# Shaping a nanobody to a DUF4325 surface

How do you grip a surface that mixes oily side chains with charges of both signs, spread across helices, strands and loops? A binder has to cover the nonpolar parts while giving any polar group it buries something to replace water. That is the problem posed by our target, a DUF4325 domain-containing protein from Treponema.

Here is the target, which may be one domain of the protein: MEYQMDKYGTNITNEEVTSKLSNDIMKIINDTKDEIITLNFGNIKLLSTIAARSIFKPIADKYNLEKMFQRIEMLNVEKDLRVILNHALNSLVSET

And here is the starting nanobody: QVQLQESGGGLVQAGGSLRLSCAASGYWDLIIYLGWYRQAPGKEREFVAAIRLTRLTEYADSVKGRFTISRDNAKNTVYLQMNSLKPEDTAVYYCAARTLERPRTFYWGQGTQVTVSS

Predicted starting complex, target first:
Amino acid sequence: MEYQMDKYGTNITNEEVTSKLSNDIMKIINDTKDEIITLNFGNIKLLSTIAARSIFKPIADKYNLEKMFQRIEMLNVEKDLRVILNHALNSLVSET
Amino acid sequence: QVQLQESGGGLVQAGGSLRLSCAASGYWDLIIYLGWYRQAPGKEREFVAAIRLTRLTEYADSVKGRFTISRDNAKNTVYLQMNSLKPEDTAVYYCAARTLERPRTFYWGQGTQVTVSS
């Protein structure tokens, strides 16, 4: 299943946007059994490390990191976003 | 693209030890799974050991208690300490990785030969 990360705009920098994205992704995880959820970043222009962490931390807290990594893949992540996502996700791994 | 570079293979007498290393590299380097598989001549490639980003480990029954897997997340490097080696452990050992970008895709190294003489 493919989920468009630009659903609430191409700039992901505030808590209202990150909360909506996080809740949508958690609902899909809950409503599907073992299906991979493809997060499409193709149109994302701005993403902060704090925003990326705000999306993924609630998911990791609810489903643990290993299950999150088994259910999610990422599509069209541009080089600049890869650095930000890498930093945010590694910070979650270091907390465990 | 993830690239895997194995090292540490060689010839060793039965009862001896070897340590294999595999360094993973690429510009997207969040490696969620690192592992070792082996293939003896005329046999299928078989699982040996794996370690996840969270450091959870898994071993084939045939190597439990003799082999130890570990990883250095800062270097994206996995190690396989092989003790009490037997002639049956003779194989090409392949490093395997999976990434968050493609969590169901295996990336493979070129393999390193381990030969255990009796």

All the structures and outcomes we discuss come from computer prediction, with nothing measured at the bench. Numbering runs sequentially along each chain and follows no antibody convention. We compare each trial with the parent, meaning the best design so far.

## 1. L100S and R104K

We begin in the binder's CDR3 loop with L100S and R104K, and predicted affinity decreases. In the parent, Leu100 rests on the target's Phe69 and Met74, while Arg104 touches target Ile36 and hydrogen-bonds to the Asp34 backbone. The variant cannot be placed reliably. Serine's smaller nonpolar surface may matter, but we cannot separate the substitutions.

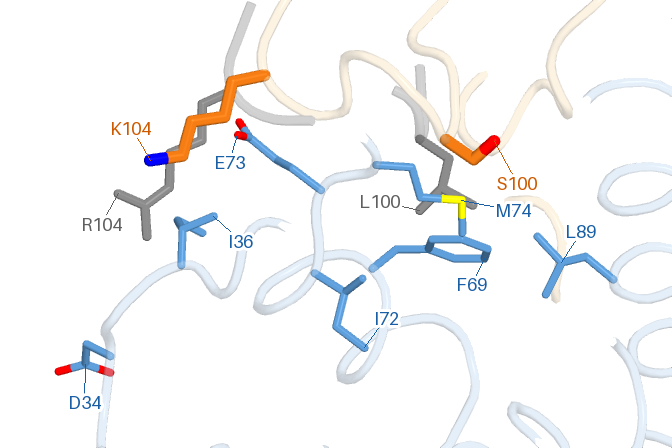
L100S and R104K near target Asp34, Ile36, Phe69 and Met74, with old side chains gray, new ones orange and target residues blue. The close-ups each come from a single predicted structure, whose polar contacts are dashed; the text follows the consensus of the predictions, so the two can differ.

## 2. L30S and E101D

Pairing L30S in CDR1 with E101D in CDR3 is predicted to be damaging. The parent's Leu30 lies against target Leu89, and its Glu101 only grazes target Glu73 and Met74. Losing the leucine contact is a plausible cause, though there is no trustworthy model of the new complex.

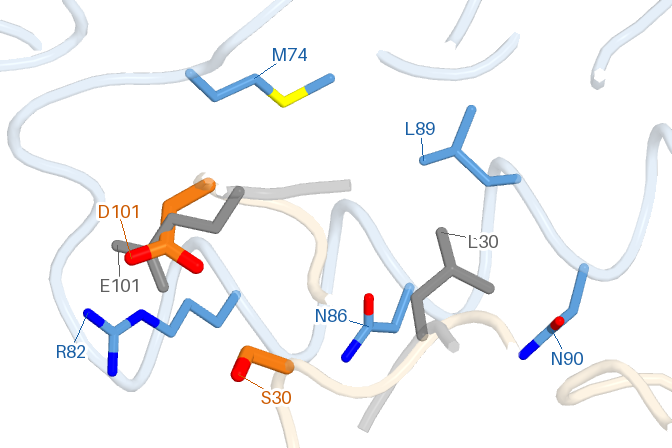
L30S and E101D, with target Met74, Arg82, Asn86 and Leu89.

## 3. E101R

With E101R alone, predicted binding is weaker. You might expect a positive charge to suit the neighborhood of target Glu73, yet the variant's position becomes uncertain. The old glutamate's faint contacts don't explain why.

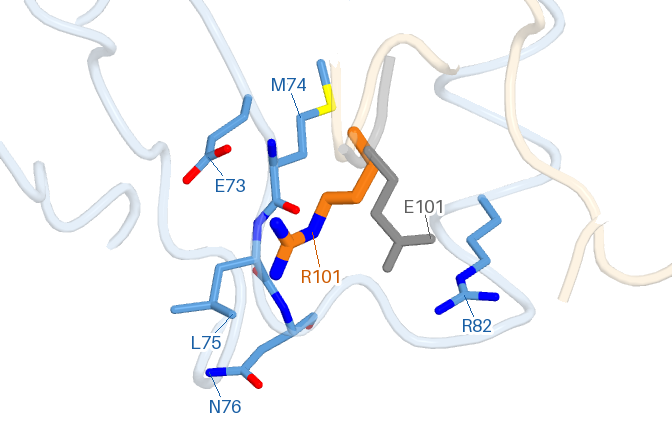
E101R laid onto the parent's pose, near target Glu73, Met74 and Arg82.

## 4. W28I and R104S

Next come W28I in CDR1 and R104S in CDR3, and predicted affinity decreases. We remove an aromatic ring that lies against target Arg82, along with the arginine that reaches target Asp34 and Ile36. Either loss could matter, and no dependable structure emerges. The starting design is still the parent.

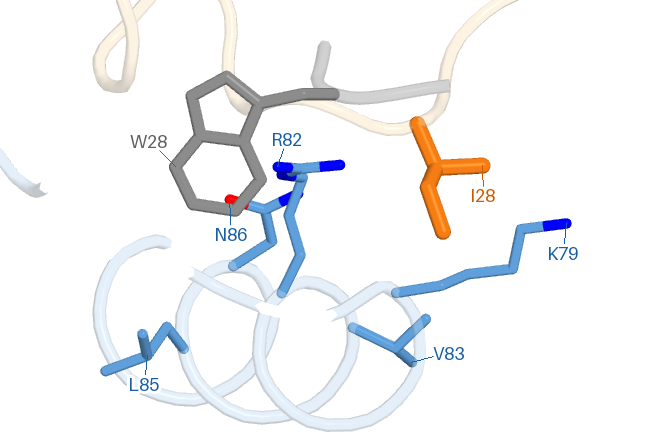
W28I beside target Lys79, Arg82 and Val83.

## 5. L56I and R102G

Now we make L56I in CDR2 and R102G in CDR3, and predicted affinity increases. Ile56 settles against target Glu66, which leucine only brushes. Arg102 has no lasting partner, whereas Gly102 forms a backbone-to-backbone hydrogen bond with Met74 in a target strand, as does the binder's Leu100.

Glycine's small size and flexibility may let the loop approach that strand, apparently offsetting contacts lost by binder Leu30, Pro103 and Arg104. The credit belongs to the pair, and both carry forward.

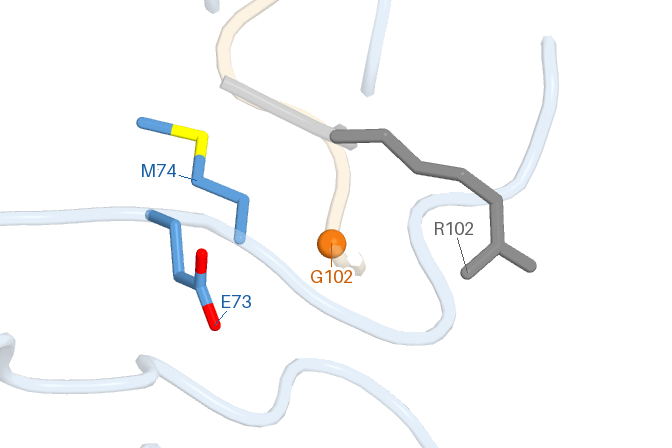
R102G near target Glu73 and Met74, with the old binder laid onto the new pose.

## 6. L53Y and I56Y

L53Y and I56Y, both in CDR2, make predicted binding weaker. The parent's Leu53 sits against target Phe69 and Val93, and its Ile56 against target Glu66. Tyrosines may be too bulky for this helical surface, but without a reliable placement that remains a guess.

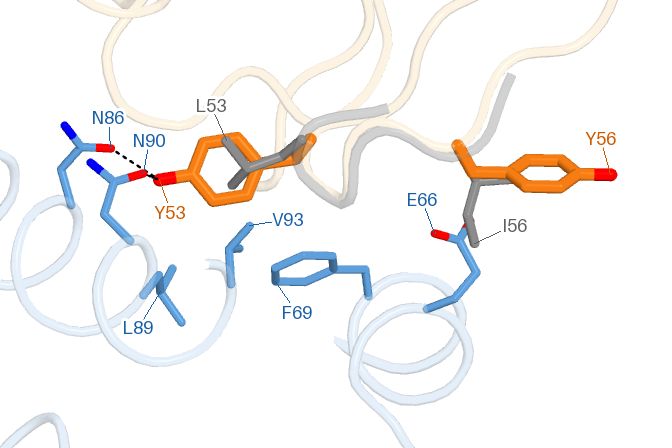
L53Y and I56Y, with target Glu66, Phe69 and Val93.

## 7. L53I and L100I

The combination of L53I and L100I is predicted to be advantageous. Each moves a side-chain branch closer to the backbone. Ile53 keeps target Phe69 and Val93, and Ile100 keeps target Phe69 and Met74, backbone bond included, while losing Ile72.

The gains appear in CDR1, where the Tyr27 backbone bonds to target Asn86, Trp28 meets target Val77 and Leu30 regains target Leu89. Perhaps the whole binder sits a little differently. We keep both isoleucines.

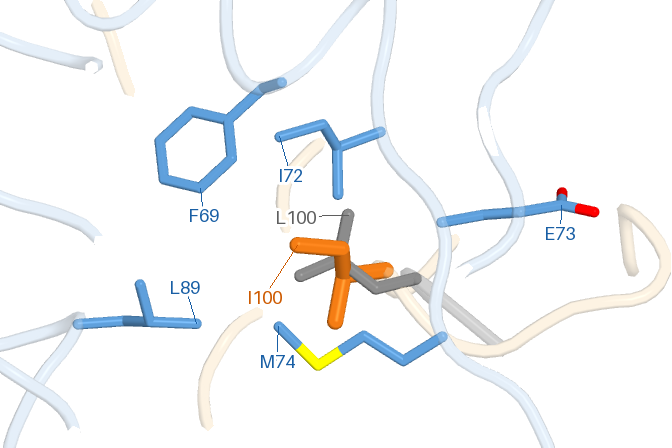
L100I among target Phe69, Ile72 and Met74.

## 8. E101Y

With E101Y in CDR3, predicted binding is stronger. Glutamate hardly reaches target Met74. Tyrosine lies against the target's Met74, Val77 and Arg82, and hydrogen-bonds to Asn86 and the Arg82 backbone. A ring with a polar tip seems well matched to this mixed patch between strand and helix.

CDR1 rearranges too: Asp29 gains a salt bridge with target Arg82, while Trp28 loses packing but takes over Tyr27's bond to target Asn86. Tyr101 joins the parent.

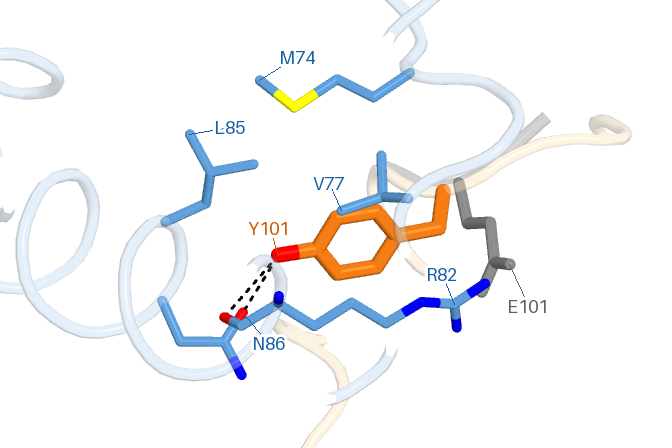
E101Y with target Met74, Val77, Arg82 and Asn86.

## 9. Y27H

Y27H in CDR1 is predicted to be tolerated, with essentially no change. Here tyrosine only skims target Lys79 and Arg82, and histidine only skims target Asn86, so little seems to be at stake. The parent keeps its tyrosine.

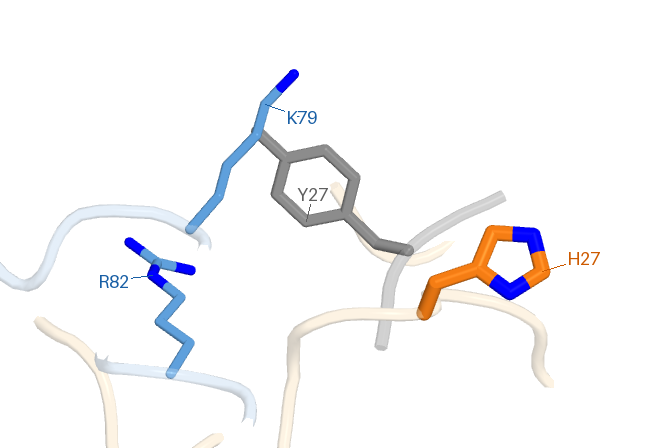
Y27H near target Lys79 and Arg82.

## 10. D29S and P103R

We combine D29S in CDR1 with P103R in CDR3, and predicted affinity increases. Where proline scarcely meets target Glu73, Arg103 forms salt bridges with the target's Glu2 and Glu73, hydrogen-bonds to Thr38 and leans on Leu75. A long, positive side chain complements these acidic strands.

Ser29 replaces the salt bridge to target Arg82 with a hydrogen bond, and binder Trp28 gains packing against target Lys79, Arg82 and Val83. Either substitution could contribute, and both go forward.

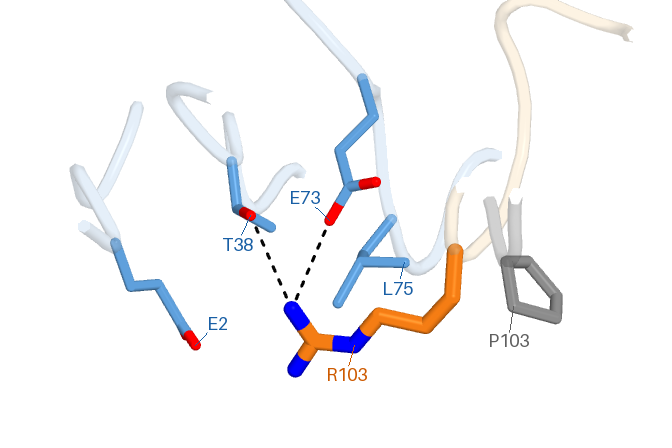
P103R with target Glu2, Thr38, Glu73 and Leu75.

## 11. G102R

G102R restores an original CDR3 residue, and predicted affinity decreases sharply. Glycine's backbone bond to target Met74 disappears, and the arginine finds no stable partner. Next door, binder Arg103 loses its salt bridge with target Glu73. This substitution stands alone, so it supports the idea that glycine lets the loop fit against the strand.

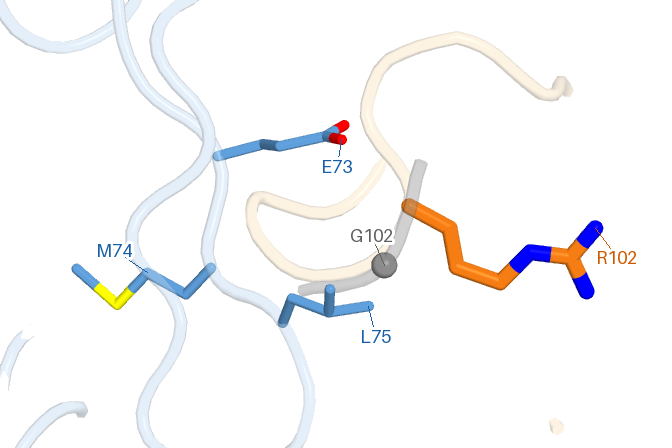
G102R beside target Glu73, Met74 and Leu75.

## 12. I53Q and R103I

Together, I53Q and R103I are predicted to be severely damaging. In CDR2, Gln53 retains target Phe69 and Val93 and adds a hydrogen bond to target Asn90. In CDR3, Ile103 finds other packing, including target Ile36 and Ile72, but cannot form arginine's salt bridges. Binder Gly102 also loses its bond to target Met74. That points toward position 103, without clearing the glutamine.

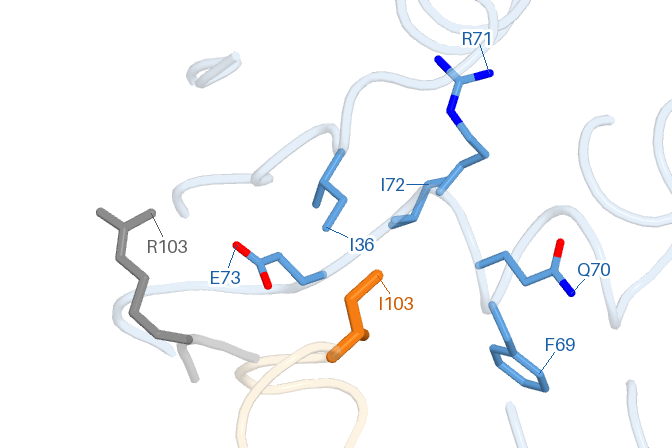
R103I near target Ile36, Gln70, Ile72 and Glu73, with the old binder laid onto the new pose.

## 13. S29Y and R104S

With S29Y and R104S, predicted binding is weaker. Tyr29 gives up serine's hydrogen bond to target Arg82 for only glancing contact. By now the parent's Arg104 lies along target Ile36 and Glu73 and bonds to the backbones of Phe69 and Gln70. Ser104 keeps just its own backbone bond to target Glu73, so both changes may cost something.

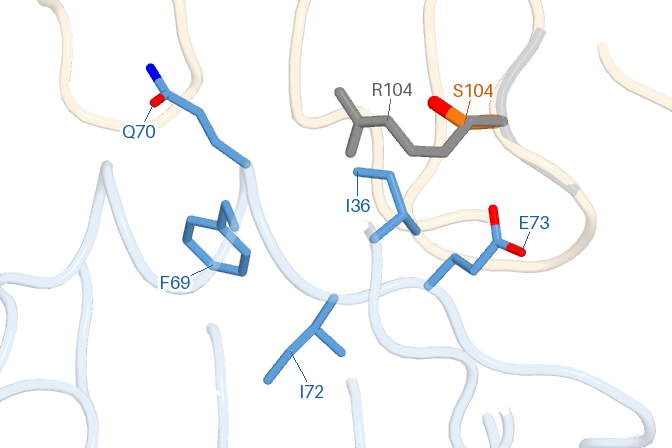
R104S with target Ile36, Phe69, Gln70 and Glu73.

## 14. Y27W and Y101F

Y27W and Y101F exchange one aromatic for another at each position, and predicted affinity decreases. In this parent, Tyr27 is well engaged, hydrogen-bonding with target Glu78, Lys79 and Arg82, whereas tryptophan makes no persistent contact. Phe101 preserves most of the ring's packing but loses target Asn86. Both substitutions remove a hydroxyl, and we cannot say which matters more.

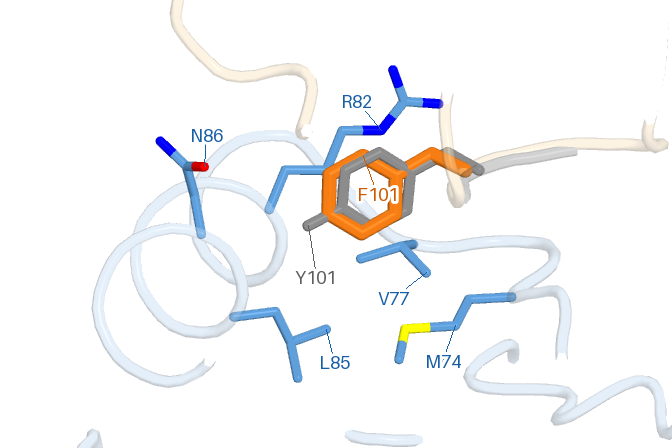
Y101F among target Met74, Val77, Arg82, Leu85 and Asn86.

## 15. Y101W and R104S

Y101W with R104S makes predicted binding much weaker. Trp101 covers much the same patch as tyrosine but lacks the hydrogen bond to target Asn86. Ser104 loses its hold on the target, and binder Arg103 loses its salt bridge to target Glu73. R104S also appears in the milder loss of trial 13, which hints that tryptophan adds harm, though it is not tested alone.

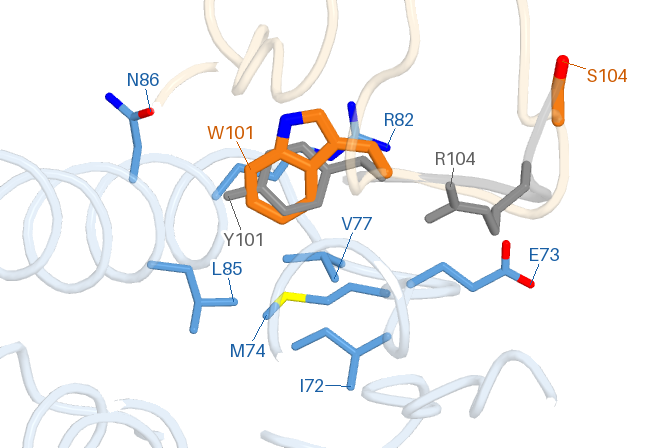
Y101W and R104S, with target Glu73, Met74, Arg82 and Asn86.

## 16. I56L and G102R

I56L and G102R reverse trial 5, and predicted affinity decreases steeply. Leu56 still rests against target Glu66, but Arg102 loses the backbone bond to target Met74 and merely brushes Glu73. Since G102R causes a large loss by itself, it probably accounts for this one.

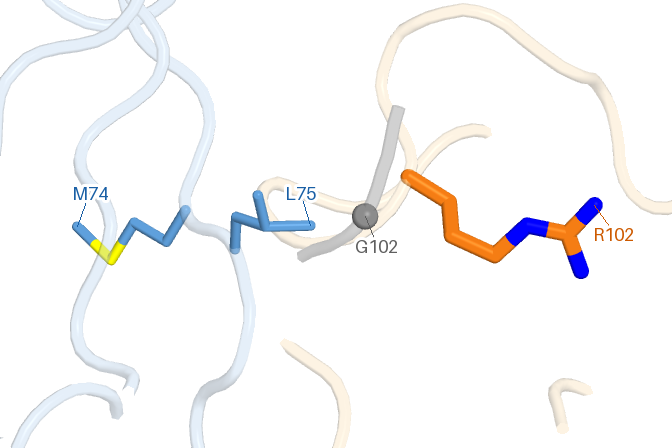
G102R next to target Met74 and Leu75.

## 17. T99S

T99S leaves predicted affinity about the same. Neither threonine nor serine at this CDR3 position makes sustained contact with the target, which may be why the methyl group is dispensable. The parent stays as it is.

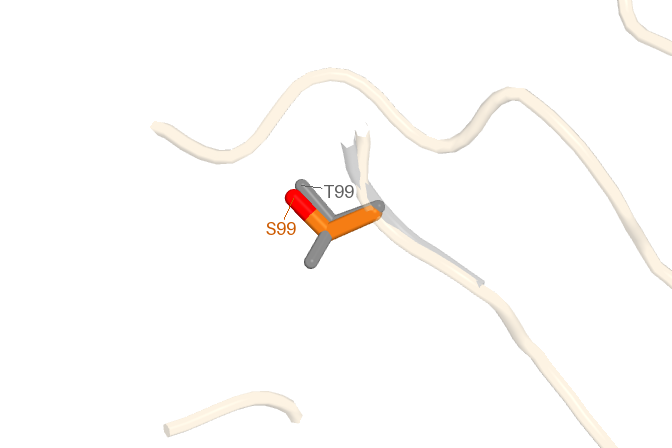
T99S, with no target residue close enough to be drawn.

## 18. I32Y

I32Y in CDR1 is predicted to be highly damaging. Both side chains touch target Phe69, but the binder's contacts around that residue shift: Leu30 and Ile100 gain packing, Thr54 loses it, and Arg104 loses its bond to the Phe69 backbone. The larger ring may crowd a shared spot, although these exchanges don't fully explain so large a loss.

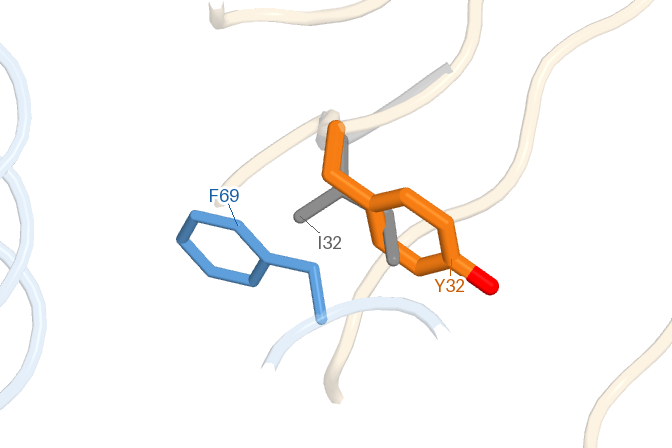
I32Y beside target Phe69.

## 19. R52S

With R52S in CDR2, predicted binding is weaker. Arginine lies along target Glu66 and forms a salt bridge with it, while serine offers only a hydrogen bond. Binder Thr54 also loses packing against target Glu66 and Phe69. Charge and reach both seem useful here, so Arg52 stays.

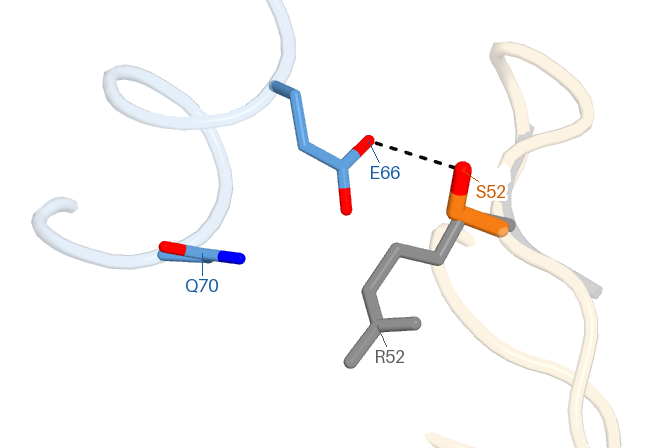
R52S with target Glu66 and Gln70.

## What this target asks of a binder

The best design is the one from trial 10, carrying D29S, L53I, L56I, L100I, E101Y, R102G and P103R. Its predicted binding is much stronger than that of the starting nanobody, and its interface is modelled with confidence.

Here is its sequence: QVQLQESGGGLVQAGGSLRLSCAASGYWSLIIYLGWYRQAPGKEREFVAAIRITRITEYADSVKGRFTISRDNAKNTVYLQMNSLKPEDTAVYYCAARTIYGRRTFYWGQGTQVTVSS

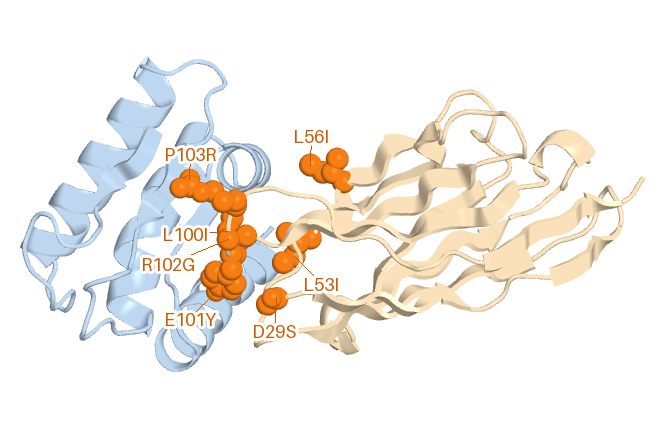
The final complex, with the target pale blue, the binder pale orange and side chains that differ from the start as orange spheres.

So what do the predictions favor? In CDR3, they favor a backbone that pairs with target Met74 through Ile100 and Gly102, with tyrosine at 101 supplying both packing and a hydrogen bond to target Asn86. Single substitutions support the glycine and the tyrosine. Paired substitutions suggest arginine at 103 for the target's Glu2 and Glu73, and at 104 to reach the target backbone.

Against the helices, they favor aliphatic side chains at binder positions 30, 32 and 53, covering target Leu89, Phe69 and Val93. Target Glu66 is met by the binder's positive Arg52, alongside Thr54 and Ile56. The binder's Tyr27, Trp28 and Ser29 provide aromatic packing and hydrogen bonds around target Arg82.

The clearest things to avoid in the binder are arginine at 101 or 102, tyrosine at 32 and serine at 52. With less certainty, the predictions also discourage bulky rings at 53 and 56, other aromatics at 101, and giving up the arginines at 103 and 104.